Target (DUF5655 domain-containing protein, bacterial): MSNEDVVDELYSGPKADLRPIHDRVMEMVEVLGEFEIAPKKTYLSLRRKRQFAMVGPATKTRVEVGLNMKGIEPTERLILLPPGGMCNYKVNLTDPEQVDAELIAWMRTAYDSAG

Starting nanobody (VHH, 126 residues): EVQLLESGGGLVQAGDSLRLSCAASGRTSSTATTGWFRQAPGKEREFVAAIIWSLGLGYYADSVKGRFTISRDNAKNTVYLQMNSLKPEDTAIYYCAAKRRGDYGLRRSVEYVSYWGQGTQVTVSS

Folding the sequences together gives this model.
Amino acid sequence: MSNEDVVDELYSGPKADLRPIHDRVMEMVEVLGEFEIAPKKTYLSLRRKRQFAMVGPATKTRVEVGLNMKGIEPTERLILLPPGGMCNYKVNLTDPEQVDAELIAWMRTAYDSAG
Amino acid sequence: EVQLLESGGGLVQAGDSLRLSCAASGRTSSTATTGWFRQAPGKEREFVAAIIWSLGLGYYADSVKGRFTISRDNAKNTVYLQMNSLKPEDTAIYYCAAKRRGDYGLRRSVEYVSYWGQGTQVTVSS
Repeated sequence: MSNEDVVDELYSGPKADLRPIHDRVMEMVEVLGEFEIAPKKTYLSLRRKRQFAMVGPATKTRVEVGLNMKGIEPTERLILLPPGGMCNYKVNLTDPEQVDAELIAWMRTAYDSAG
Repeated sequence: EVQLLESGGGLVQAGDSLRLSCAASGRTSSTATTGWFRQAPGKEREFVAAIIWSLGLGYYADSVKGRFTISRDNAKNTVYLQMNSLKPEDTAIYYCAAKRRGDYGLRRSVEYVSYWGQGTQVTVSS
């Protein structure tokens, strides 16, 4: 089963309208460098030596980008998560235009820390 | 379908510059990334540079960073590769390559290229 098949299933039915947001995130991460994609049941895991991000349809109305990075001040947009989960920060996306320079800067920080 | 047509190749001397163009036609809105691979005689096709259409951001193989610049013209559906300070090692057939929106694999690998051009020869003499 290819990564494309997994993503097609993740963004099927009521979540299909979220696909453009997911696609924009995945286009953006191409500039970061090499990494692996590990498909999961409800999201894609983006990995180097360890997971630096996750991307998936969290609800019918938003895509969630989880990030693993240290020492970044939370904002209204960059939400610090409780310890023990798969990521320690998250960003919620409801519109492709929210995939922007601020998000790529956070994803680059996470990417650099995972190598 | 997307068709890619390269131009701008030729014979130059080491240290010279060339600009390659890749004009895209067909269903170009389905393309997320356009860029260049190259293949020297007896070698495998390798990544050179690419640009993300939506963001205008380019990225490069280490061997060409600082010498090559990728850019785009949205109105013409055209991607350019400015190649400066050319070396004999840059001699190759240069292929325009495009990745369909939604294809998520190893992003710099030939395996995940959706559309190829026919190639343009660049020869750099010493």

Residues are numbered sequentially along each chain, not by an antibody scheme. The site was a largely helical, acidic surface centered on target Asp23, Glu27 and Glu30, with hydrophobic patches at Met26, Met28 and Val31 and an edge extending to Glu4, Phe35 and Ile37. The binder approached it with all three CDR loops. All structures were computed, and the effect of each replacement was inferred from a prediction rather than measured.

## Candidate 1: T33Q

T33Q in CDR1, compared with the starting design, was predicted to preserve affinity. Binder Thr33 had hydrogen-bonded to target Glu30, whereas the longer glutamine found no steady partner. The pose shifted: binder Ala32 and Ile52 left target Glu27 and Val31, respectively, while binder Tyr104 reached target Asn3 and Ile37. These changes may have offset one another. The starting sequence remained the working design.

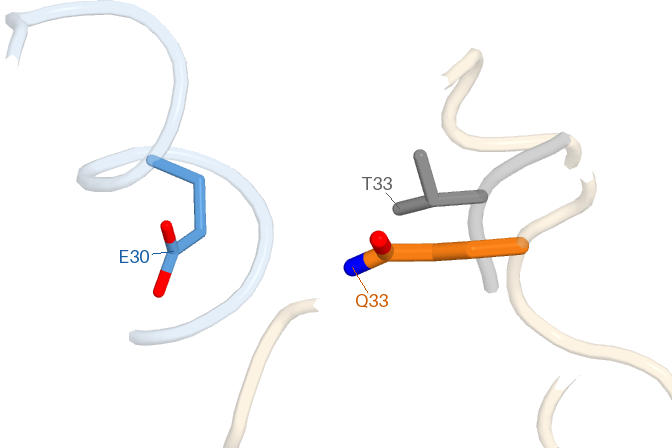
T33Q near target Glu30, with the old side chain in gray, the new one in orange and target residues in blue. Dashes in these pictures mark polar contacts in a single prediction; the text follows the consensus of the predictions, so the two can differ.

## Candidate 2: Y104L

Modeling suggested that, upon Y104L in CDR3, the binder retained its affinity. Tyr104 had rested against target Val7, His22, Asp23 and Met26 and hydrogen-bonded to Asp23; leucine made no persistent contact. Elsewhere, binder Lys99 lost its salt bridge to target Glu30, but binder Arg108 formed one and also bonded to the backbone of target Phe35, possibly compensating. Tyrosine was kept.

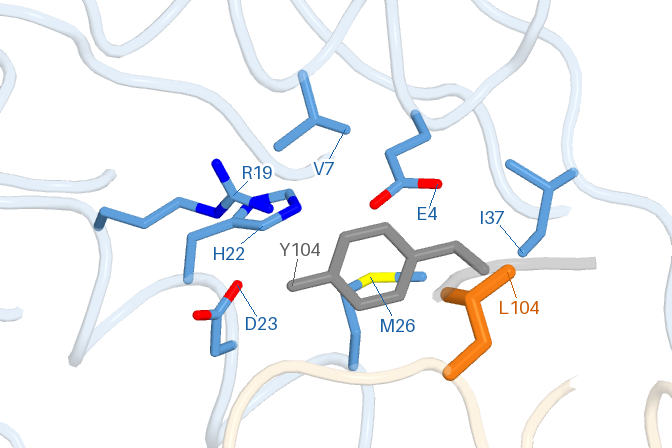
Y104L with target Val7, His22, Asp23 and Met26.

## Candidate 3: R101Q

With R101Q in place, predicted binding was weaker than for the working design. Arg101, in CDR3, had formed a salt bridge with target Glu27. The glutamine variant could not be placed reliably on the target, so its contacts were unknown. Glutamine is polar but neutral, and the loss of positive charge beside an acidic helix was a plausible cause.

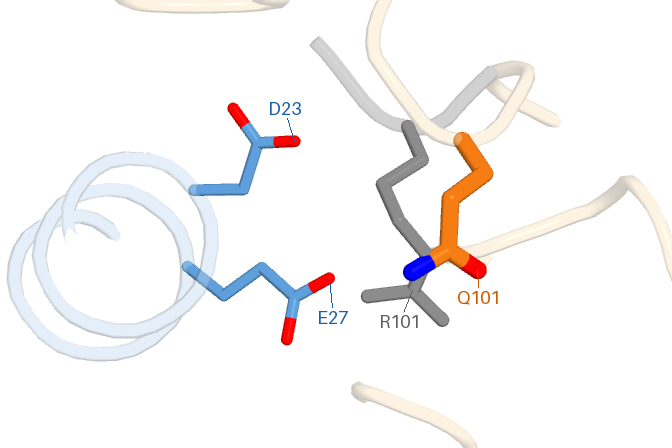
R101Q with target Asp23 and Glu27.

## Candidate 4: R101Y

When R101Y was modeled, the complex was destabilized, and again no dependable pose emerged. Tyrosine offers bulk and a hydroxyl group but cannot form an ion pair with target Glu27. That two dissimilar neutral residues fared alike suggested that charge mattered here, and Arg101 stayed.

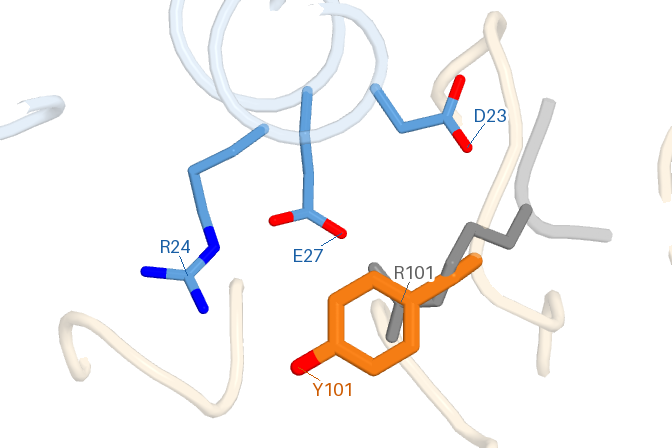
R101Y with target Asp23, Arg24 and Glu27.

## Candidate 5: I52R

With I52R in CDR2, the modeled complex seemed more loosely bound. Ile52 had lain against target Glu27, Met28 and Val31, and the variant's orientation was uncertain. Despite the nearby acids, a long, charged side chain probably suited this close, partly hydrophobic contact poorly. The replacement was dropped.

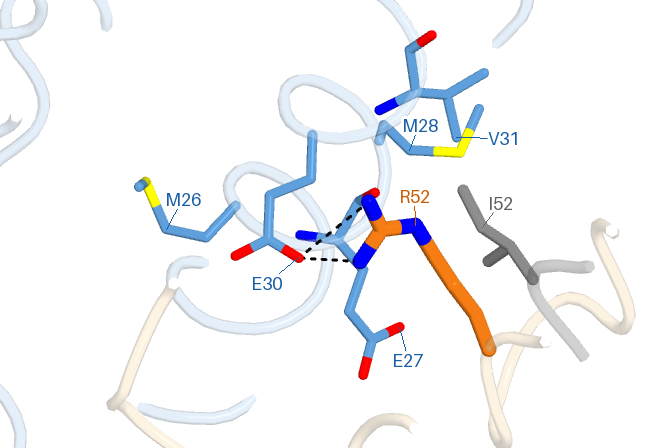
I52R with target Glu27, Met28, Glu30 and Val31.

## Candidate 6: I52V

In the computational screen, I52V was predicted to strengthen binding. Valine kept isoleucine's contacts with target Glu27 and Val31 but no longer reached Met28. It is likewise hydrophobic and β-branched, and being one carbon smaller may have let CDR2 sit more comfortably against the helix, although the contacts alone did not explain the gain. This candidate became the working design.

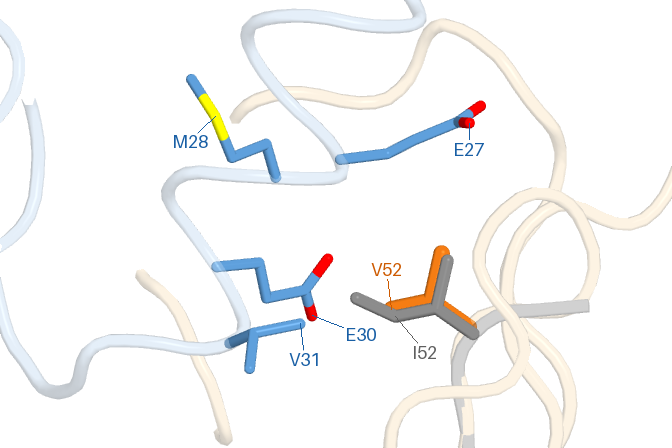
I52V with target Glu27, Met28, Glu30 and Val31.

## Candidate 7: G102S

G102S, compared with the working design, was predicted to reduce affinity. Gly102, in CDR3, had only grazed target Glu4, Arg19 and Asp23. Serine added a hydrogen bond to Glu4, while binder Tyr59 lost its bond to target Glu30. That bond had also disappeared in candidates 1 and 2 without penalty, so it was an incomplete explanation; the loop may have needed glycine's flexibility or small size. Glycine was retained.

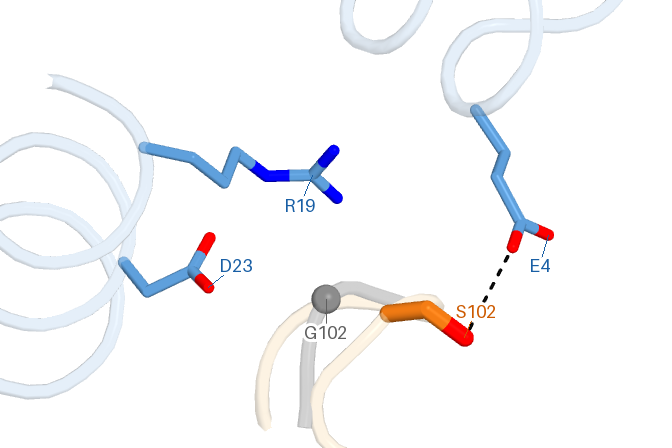
G102S with target Glu4, Arg19 and Asp23.

## Candidate 8: R108L

Modeling suggested that, upon R108L in CDR3, the binder gained affinity. Arg108 had leaned on target Gly33 and Glu34, whereas leucine merely brushed Glu30. Binder Thr33 and Val52 both gained contact with target Glu30, in Thr33's case including a hydrogen bond, while binder Tyr59 and Tyr104 withdrew from target Val31 and Met26, respectively. The benefit was therefore probably indirect, arising from better seating around Glu30. The working design became I52V/R108L.

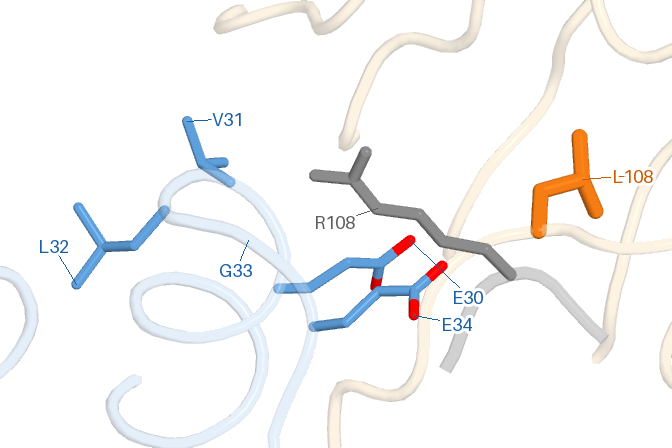
R108L with target Glu30, Gly33 and Glu34.

## Candidate 9: G58R

With G58R in place, computed binding was weaker than for the working design. Gly58, in CDR2, had been in marginal contact with target Val31, and arginine found no lasting partner. Binder Leu55 gained contact with target Glu27, but binder Val52 and Ser54 lost target Val31 and Arg24, respectively. The salt bridge from binder Arg101 moved from target Glu27 to Asp23. The large side chain may have disturbed CDR2 without contributing anything itself, and it was not adopted.

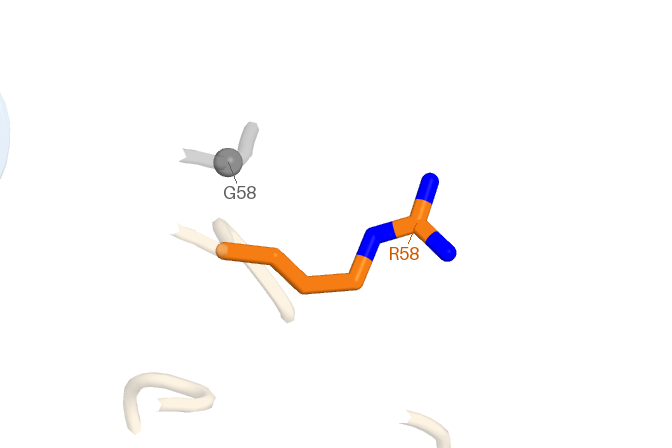
G58R, with no target residue close enough to be drawn.

## Candidate 10: D103G

When D103G was modeled, the complex was stabilized. Asp103, in CDR3, had no steady target contact in the working design, and in the starting model it had sat close to the like-charged target Glu4. After the replacement, the backbone of Gly103 hydrogen-bonded to target His22, and that of binder Gly102 to target Arg19. Removing a negative charge and freeing the loop plausibly allowed this closer approach. The working design became I52V/D103G/R108L.

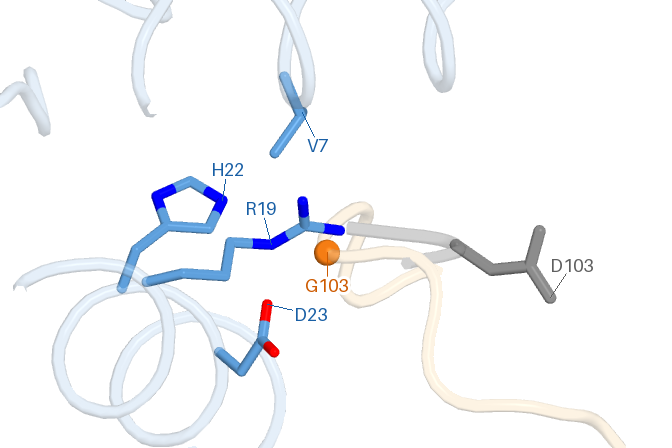
D103G with target Val7, Arg19, His22 and Asp23, the old binder laid onto the new pose.

## Candidate 11: R107H

With R107H in CDR3, the predicted complex seemed more loosely bound. Arg107 had hydrogen-bonded to the backbone of target Glu30 and Val31 while lying against Glu30 and Gly33. Histidine kept most of this and added contact with Glu34, but lost the bond to Val31. Shorter and mostly uncharged, it was probably less able to engage the carbonyls at the end of the helix. Arginine was kept.

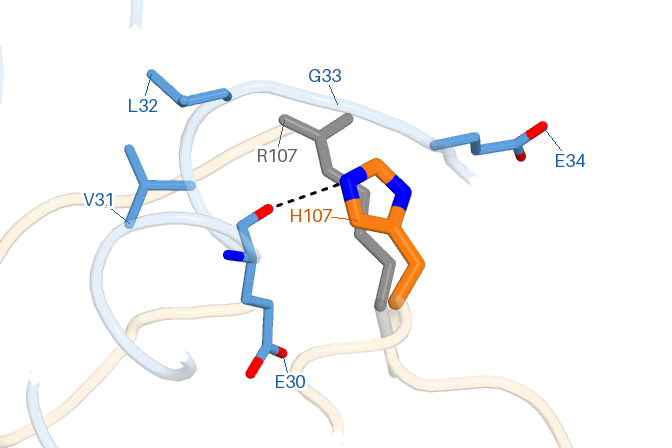
R107H with target Glu30, Val31, Gly33 and Glu34.

## Candidate 12: V52D

V52D was predicted to weaken binding greatly. Binder Val52 had been nestled against target Glu27, Glu30 and Val31, and the aspartate variant gave no trustworthy binding mode. A carboxylate here would be expected to repel both glutamates and give up the nonpolar contact with Val31. Together with I52R, this suggested that the position disfavored either charge. Valine stayed.

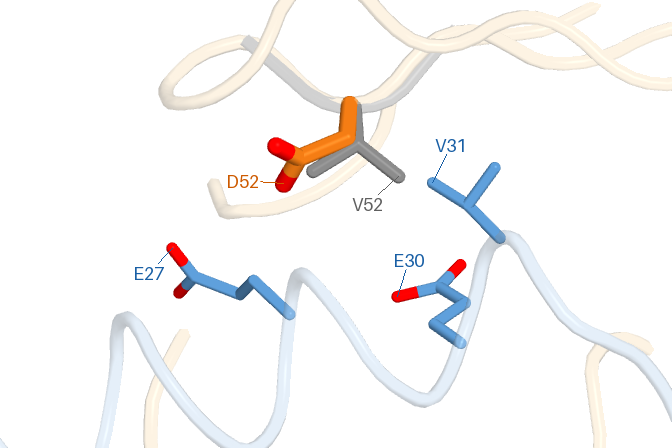
V52D with target Glu27, Glu30 and Val31, the variant laid onto the earlier design's pose.

## Candidate 13: Y104Q

Y104Q, compared with the working design, was predicted to reduce affinity sharply. By this stage binder Tyr104 had moved from its starting location, lying against target Asn3, Glu4 and Ile37 and hydrogen-bonding to the Glu4 backbone. The variant could not be positioned with confidence. Glutamine can form hydrogen bonds, but it lacks the broad nonpolar face that probably held the loop there.

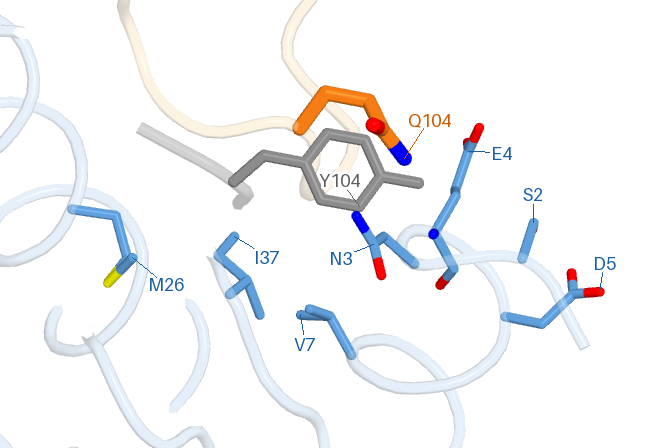
Y104Q with target Asn3, Glu4 and Ile37, the variant laid onto the earlier design's pose.

## Candidate 14: Y104T

Modeling suggested that, upon Y104T, the binder lost much of its affinity, and its placement was again unresolved. Threonine has a hydroxyl group but is probably too short to span target Asn3, Glu4 and Ile37. Leucine had been tolerated in candidate 2, in a different background with different contacts. Either a sizeable nonpolar group sufficed, or the ring had become important only as the interface changed. Tyr104 was retained.

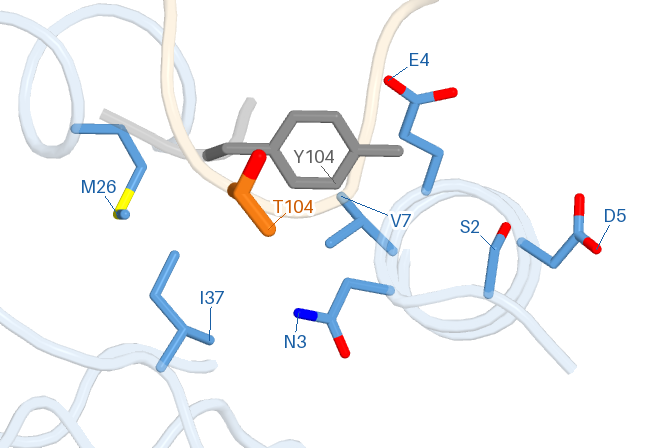
Y104T with target Asn3, Glu4 and Ile37.

## Candidate 15: S54G

With S54G in place, predicted binding was about the same as for the working design. Ser54, in CDR2, had touched target Arg24 and hydrogen-bonded to Glu27. Glycine bonded to Glu27 through its backbone instead, as did binder Leu55, which also gained contact with target Val99. These gains may have balanced the loss of contacts between target Glu27 and binder Ala32 and Arg101, including the salt bridge. The working design was unchanged.

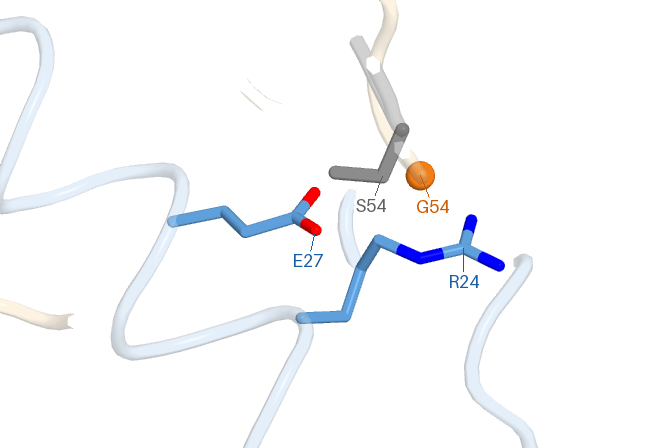
S54G with target Arg24 and Glu27.

## Final design and target preferences

The best design, I52V/D103G/R108L, had a confidently modeled interface and was predicted to bind far more strongly than the starting nanobody.

Final sequence: EVQLLESGGGLVQAGDSLRLSCAASGRTSSTATTGWFRQAPGKEREFVAAIVWSLGLGYYADSVKGRFTISRDNAKNTVYLQMNSLKPEDTAIYYCAAKRRGGYGLRLSVEYVSYWGQGTQVTVSS

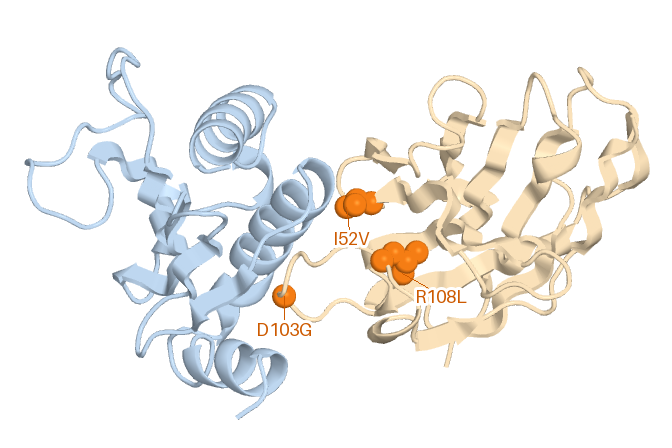
The final complex, with the target in pale blue, the binder in pale orange and the side chains that differ from the start as orange spheres.

The predictions favored a binder that met the target's acids with positive charges and hydrogen-bond donors. Target Glu30 was held by binder Thr33, Tyr59 and Lys99, Glu27 by Ser54 and Arg101, and Glu4 by Arg100, although Lys99, Tyr59 and Arg100 were never varied. Arginine was preferred at binder position 101, and at 107, where it bonded to the target backbone. The side chains of Thr33 and Ser54 were less critical.

The models also favored a small hydrophobic residue at binder position 52, against target Glu27, Glu30 and Val31, and a large, mostly nonpolar one at 104, where tyrosine reached target Ile37. Glycines at 102 and 103 appeared to let the backbone bond to target Arg19 and His22. Leucine was preferred to arginine at 108, and glycine to arginine at 58, so added positive charge was not helpful in itself. The features to avoid, on these predictions, were either charge at 52, an acid at 103, a side chain at 102, loss of the positive charge at 101 or 107, and smaller polar residues at 104.